# Fitting a minibinder to shikimate kinase

The target is shikimate kinase from Spirochaetota, possibly a single domain of it. Its site comprises a strand, the neighbouring helices and loops, and the C-terminal tail.

Target sequence: MKQIALIGYRGCGKSTVGTLLAQKLDLPFYSLDQEIEKKEAKSINQIVQEKGWDYFRKIETEVLKSFEKKEGVLDCGGGIIEKETNRRILRKIPLVVFLKASLSVIHERLKDKTDRPSLTGSKDFLKEIQEVYERRIPLYEKTAHFIVEADEEAEDVAEMIRVLTIEENPF

Starting 80-residue binder: MKEEILDAVKKIYEKIKKAKPKFTFLPDRSEGGNEEFTKIEAYGRILELAIKLDKEAKTPEEKKELLEEIEENAKILKEN

Computed backbone of the complex, before any changes:
Amino acid sequence: MKQIALIGYRGCGKSTVGTLLAQKLDLPFYSLDQEIEKKEAKSINQIVQEKGWDYFRKIETEVLKSFEKKEGVLDCGGGIIEKETNRRILRKIPLVVFLKASLSVIHERLKDKTDRPSLTGSKDFLKEIQEVYERRIPLYEKTAHFIVEADEEAEDVAEMIRVLTIEENPF
Amino acid sequence: MKEEILDAVKKIYEKIKKAKPKFTFLPDRSEGGNEEFTKIEAYGRILELAIKLDKEAKTPEEKKELLEEIEENAKILKEN
Repeated sequence: MKQIALIGYRGCGKSTVGTLLAQKLDLPFYSLDQEIEKKEAKSINQIVQEKGWDYFRKIETEVLKSFEKKEGVLDCGGGIIEKETNRRILRKIPLVVFLKASLSVIHERLKDKTDRPSLTGSKDFLKEIQEVYERRIPLYEKTAHFIVEADEEAEDVAEMIRVLTIEENPF
Repeated sequence: MKEEILDAVKKIYEKIKKAKPKFTFLPDRSEGGNEEFTKIEAYGRILELAIKLDKEAKTPEEKKELLEEIEENAKILKEN
């Protein structure tokens, strides 16, 4: 198994789990949001404020396509599954894992963070998280091969994903 | 052949059993099927069946049915 994509909402632990998983498998780790920011030389907030969400989703697709055959652990942005095109690209990756954290864990990890633009126009930050997350869950589930519950310690989550890679099975 | 498959399943199940995070296998997510997708689908099914064998099967008949399905999917993993 040479390519794994991690999907899930902000605050589910994808970056931490992804870094640990990459170390366990001796693979590179990539953050697609960081790659977008490098490509545009702007933060995601700036991209969206200046050019809108439609433009950001276009760049997200372009960057995702550029990783189509790259070995590594891919930390995908929380909204990567919004476009059907992206879902199709992800389903060509050998292993896609949805890191599903509870809403309470997501709320706790994000309660003081405002580094993304509003997706719904709601000023109630926690209500926005709930609305967006609940809408996205079916999209994550139709894209991933496995759901892994992500409320546990990052090391334990990474180890479960390592076991889910066929590389460790004795068949 | 069956004994090798059963031993392999026991080894992988012991790893899963000791792990704290739960997982759910989501079948039929492949959009452009290839050999690697066929293997991941078969592996996911084996893991799901191993859990059923340990926690849900109560009769020799139920266990036999689960073991037969495990063997079917294990053949897919070995075939290339």

Binder residues K22, T24 and L26 pair through backbone hydrogen bonds with target E149, I147 and H145. Binder F23 rests against target F146, M160 and L164, while the binder's three helices surround target F171.

All structures and binding effects here are computed, not measured. Each candidate makes substitutions in the best design so far and is compared with it; they carry forward only where stated.

## The paired strand and its flanks

Problem: In the model, do K22R, F25Y and I40M tighten or loosen the complex?

Solution: They loosen it greatly. Binder K22 pairs with target E149, and F25 and I40 touch target F146. The candidate has no reliable placement, so its contacts cannot identify the cause.

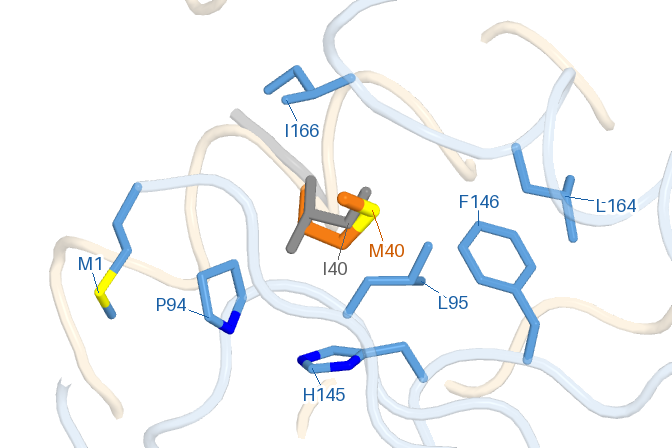
I40M near target P94, H145 and F146, with the old side chain gray, the new orange and target residues blue. These views use one predicted model apiece and draw its polar contacts as dashes; the text goes by what most predictions agree on, which may be fewer bonds.

Problem: Do L26K, R29N and L47A do anything to predicted binding?

Solution: Yes, they weaken it sharply. K26 keeps its backbone bond to target H145 but loses leucine's packing on E141 and A144. N29 adds a bond to target A144, while the short A47 no longer reaches target F146. Lost nonpolar packing may outweigh the new bond.

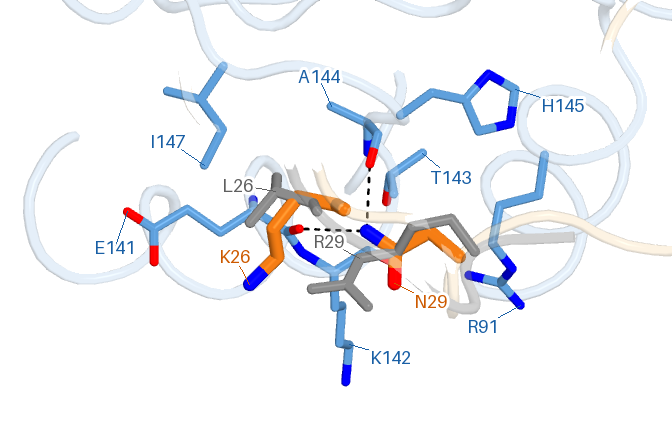
R29N and L26K beside target E141, A144, H145 and I147.

## The tail and the loops

Problem: With I16Y, Y43F and A74L, would predicted binding suffer?

Solution: Yes, it would. Y16 gains packing on target V163, and L74 still meets F171. However, F43 lacks tyrosine's hydroxyl, loses the hydrogen bond to the target's V163 backbone and only grazes L164, which plausibly contributes.

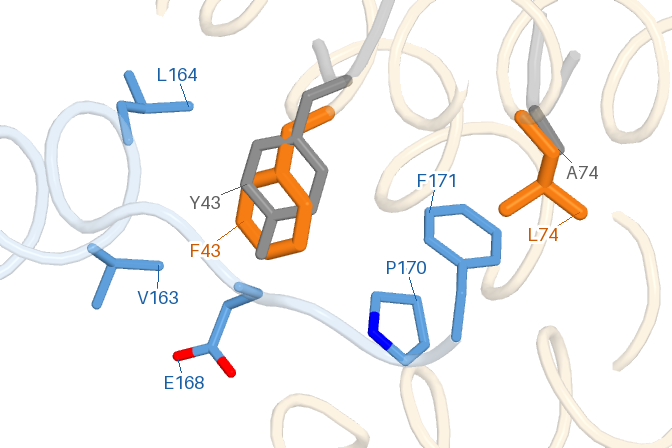
Y43F and A74L near target V163, L164 and F171, with the old binder overlaid on the new pose.

Problem: What is the predicted effect of L26M, F37Q and Y43W on binding?

Solution: Positive, and all three carry forward. W43 retains the bond to target V163, and its larger ring reaches P170 and F171. Where F37 only packs, Q37 hydrogen-bonds to the target backbone at R91, K92 and I93. M26 preserves strand pairing. No single substitution can take the credit.

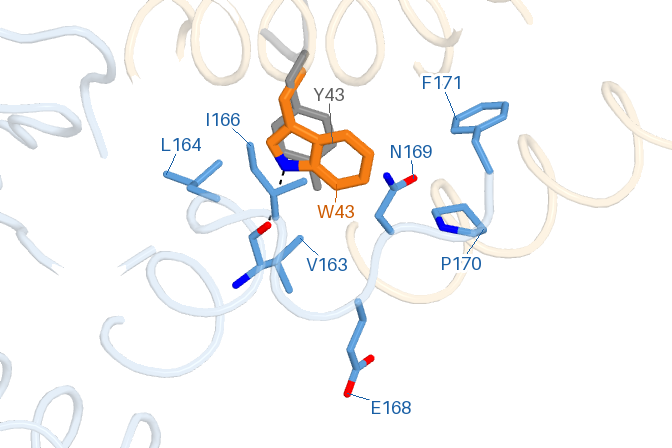
Y43W among target V163, L164, P170 and F171.

Problem: Is the V9A, S30F candidate predicted to bind worse than the best design so far?

Solution: No, better, and both substitutions stay. F30 trades serine's hydrogen bond to target H145 for packing on it, while binder Q37 gains a bond to that histidine. Neither residue at position 9 steadily touches the target here, so F30 seems the likelier contributor, though it is not tested alone.

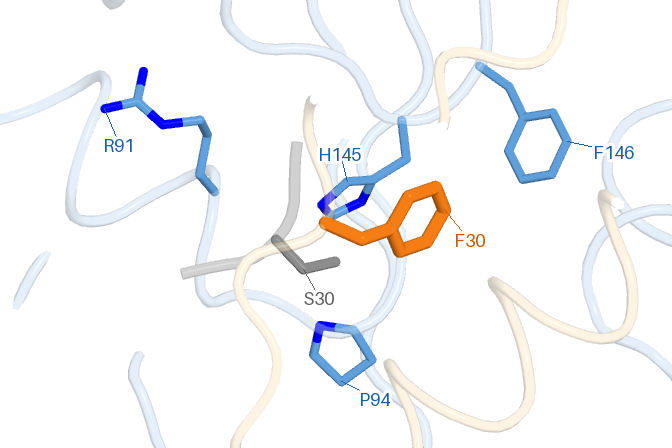
S30F beside target H145 and F146.

## Along the strand

Problem: Is the P21N, F25I, E36R version expected to be a better binder?

Solution: No, a much poorer one. N21 loses proline's contact with target D156, and binder T24 stops packing on I147. I25 and R36 keep their target partners, F146 and P94. These modest shifts do not readily explain so large a drop.

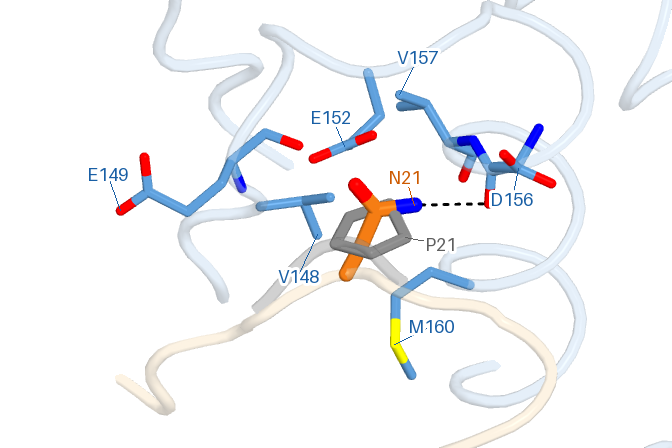
P21N near target E152, D156, V157 and M160.

Problem: Do K20N, F23Y and F25M tighten or loosen the modelled complex?

Solution: They loosen it severely, leaving no trustworthy binding arrangement. N20 cannot form lysine's salt bridge with target D156, and both phenylalanines against target F146 are replaced. Any of these changes could matter.

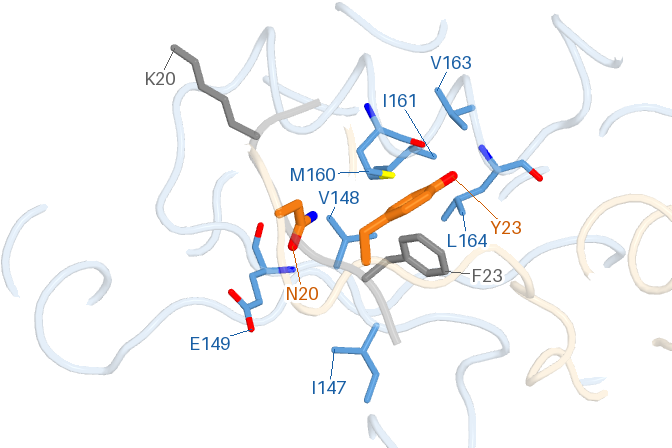
F23Y and K20N overlaid on the earlier design's pose, near target E149, M160 and L164.

Problem: Do F23Y, E31A and L47V affect computed binding at all?

Solution: Yes, they weaken it. Y23 keeps phenylalanine's partners and adds target V148, but brings a hydroxyl into nonpolar surroundings. A31 loses the salt bridge to target R91, and V47 loses leucine's faint contact with V163 and L164. Each is a possible cost.

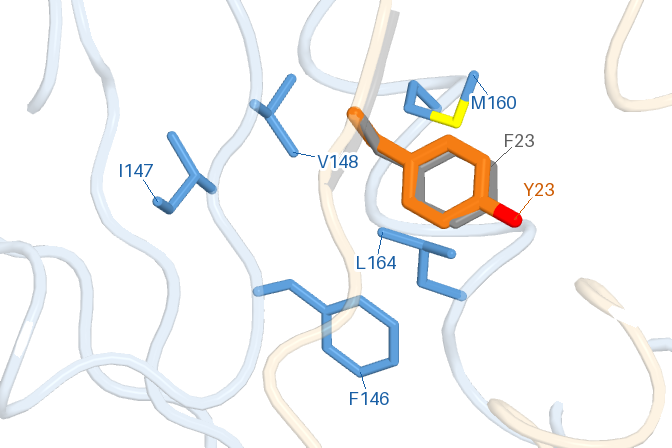
F23Y among target F146, V148, M160 and L164.

Problem: If F25W, M26N and I40E were made, would modelled binding suffer?

Solution: Yes, heavily. W25 still meets target F146. N26 and E40 gain hydrogen bonds to the target backbone, but N26 gives up packing on A144 and I147, and E40 on P94 and L95. Those bonds apparently cannot replace the nonpolar fit.

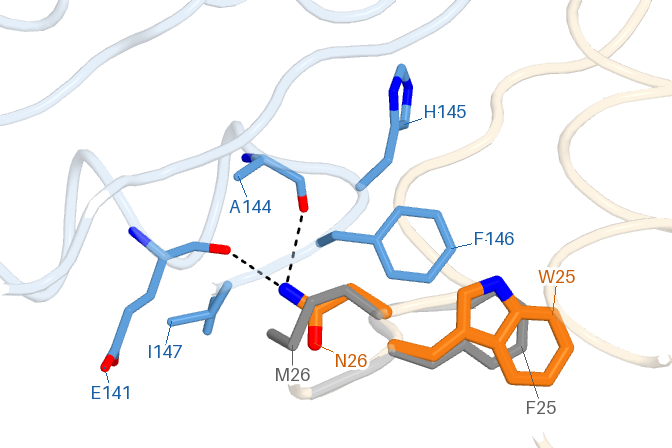
M26N and F25W beside target A144, H145, F146 and I147.

Problem: What verdict describes the predicted effect of P21S, F25L and R29N?

Solution: Positive, and the three are retained. S21 packs less widely than proline but bonds to the backbone of target E149. N29 keeps arginine's bonds to the target backbone at E141 and K142 and exchanges H145 for A144. L25 remains on target F146. Short polar side chains may suit this accessible backbone, though their effects are not separated.

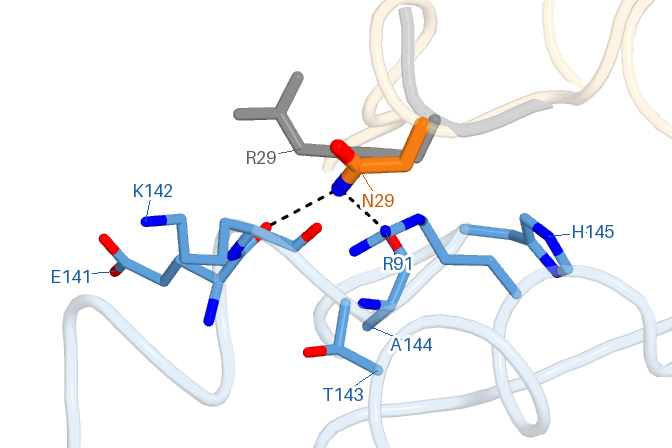
R29N beside target E141, K142, T143 and A144.

Problem: Is the I16F, K20R, F23P candidate worse at binding in the model?

Solution: Yes, far worse, and it cannot be placed with confidence. Beforehand, I16 brushes target V163 and K20 touches D156. Proline removes the F23 ring from target F146, M160 and L164 and tends to disrupt strands, making it a reasonable suspect.

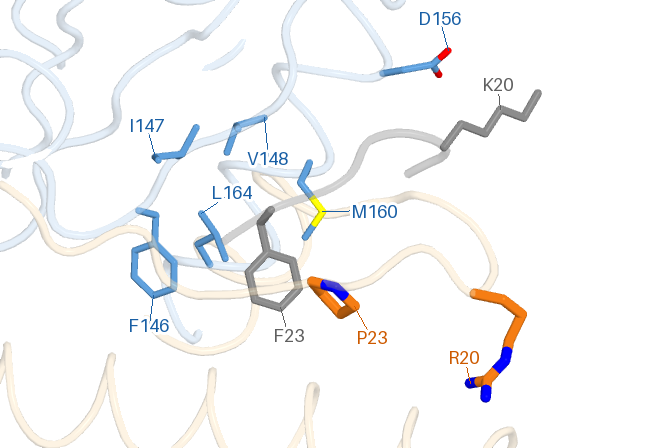
F23P and K20R overlaid on the earlier design's pose, near target F146, D156 and M160.

## The helices and the adjoining loop

Problem: Do M26F, W43L and I46K make a better predicted binder?

Solution: No, a far poorer one, with no dependable pose. L43 cannot donate tryptophan's hydrogen bond to target V163, K46 puts charge where isoleucine meets F171, and F26 is bulkier than the methionine against H145 and I147. All are plausible liabilities.

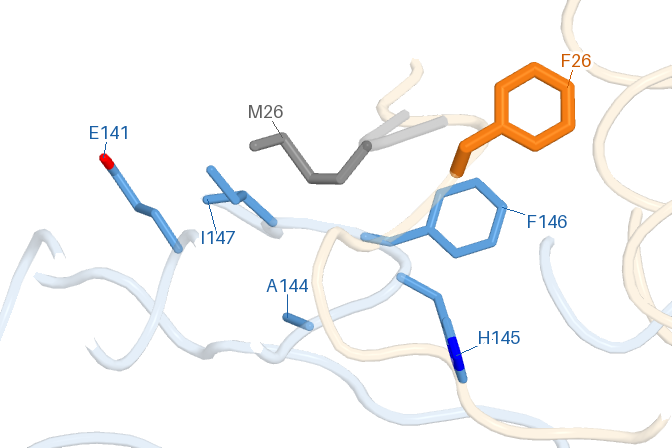
M26F overlaid on the earlier design's pose, near target H145, F146 and I147.

Problem: Is the computed complex tighter or looser with I12R, E31D and L47F?

Solution: Much looser. R12 gains a salt bridge with target E168 and bonds to nearby backbone, but abandons isoleucine's packing on P170 and F171. D31 loses a marginal contact, and F47 still meets target V163 and L164. Covering the tail's rings may matter more than adding polar bonds.

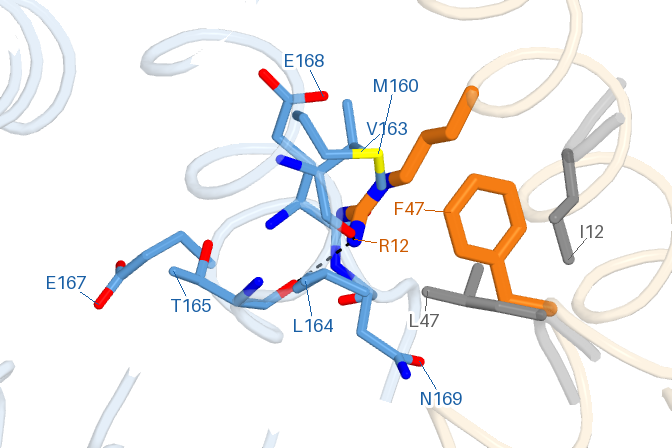
I12R and L47F near target V163, L164, T165 and E168.

Problem: Do A19Y, F30H and A74V change expected binding?

Solution: Yes, they weaken it greatly. Y19 adds a hydrogen bond to target E159, and V74 stays on F171. H30 only skims target H145, whereas phenylalanine covers both H145 and F146, a loss that may contribute.

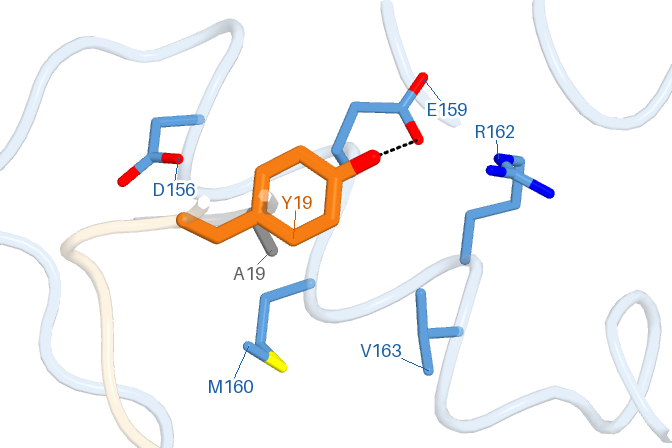
A19Y beside target D156, E159 and M160.

Problem: Would predicted binding suffer from L25F and M26K?

Solution: No, it would hold about steady, and the best design so far stands. F25 meets target F146 as leucine does. K26 touches less than methionine but retains the backbone bond to target H145 and packing on H145 and I147, perhaps through its long hydrocarbon stem.

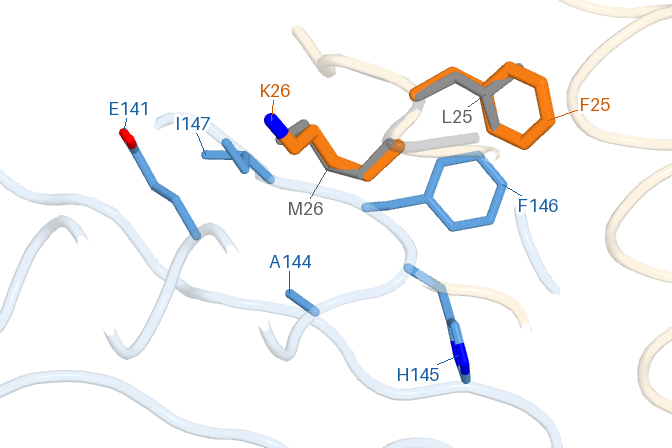
M26K and L25F beside target H145, F146 and I147.

Problem: How do A8G, K20S and A74M affect modelled binding?

Solution: Negatively. Without alanine's methyl group, G8 scarcely reaches target P170 and F171, and glycine may also destabilize the helix. S20 and M74 keep their partners, but binder I46 and K78 lose contact with target F171.

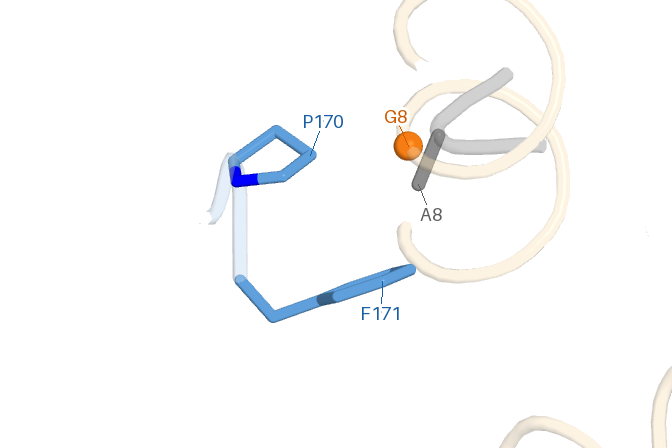
A8G beside target P170 and F171.

Problem: Is the K15D, A19Y, A74F candidate predicted to bind worse?

Solution: Yes, worse. Y19 bonds to target E159 and F74 adds contact with P170, but D15 loses lysine's salt bridge to target E168. Reversing the charge near that glutamate may outweigh the gains.

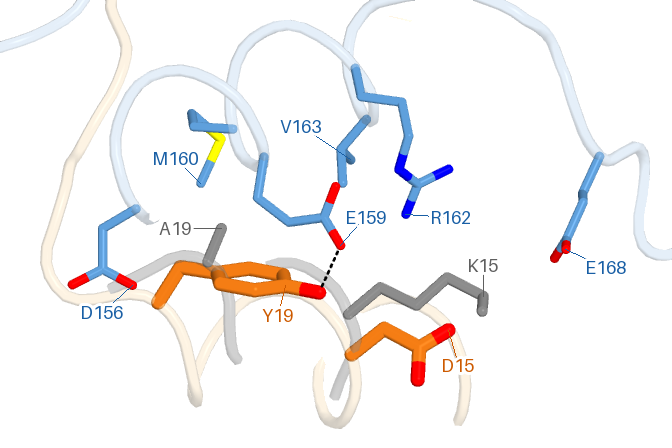
A19Y and K15D near target E159, M160 and E168.

## The whole interface

The best design overall carries V9A, P21S, F25L, L26M, R29N, S30F, F37Q and Y43W. It has a confidently modelled interface and is predicted to bind far better than the start.

Final sequence: MKEEILDAAKKIYEKIKKAKSKFTLMPDNFEGGNEEQTKIEAWGRILELAIKLDKEAKTPEEKKELLEEIEENAKILKEN

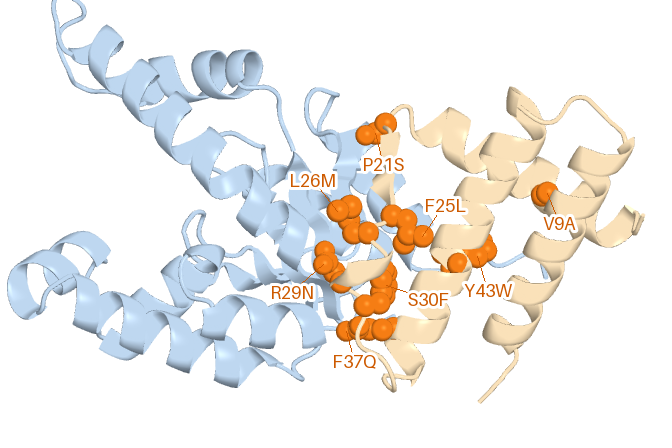
The final complex, with the target pale blue, the binder pale orange and side chains that differ from the start as orange spheres.

Because substitutions come in groups, preferences at single positions are inferences. The predictions favor a binder strand paired with target H145, I147 and E149, with nonpolar side chains around it: F23, leucine or phenylalanine at 25, M26 (lysine appears tolerable), F30, I40 and L47. They favor hydrogen bonds to the target backbone from S21, N29, Q37 and W43. At the tail, they favor binder A8, I12, I46 and A74 around target F171, and positive K15 opposite target E168.

They disfavor proline at binder position 23, charge at 12, 40 or 46, an acid at 15, and losing the hydrogen-bond donor at 43. Extra polar bonds appear useful only while the main nonpolar packing survives.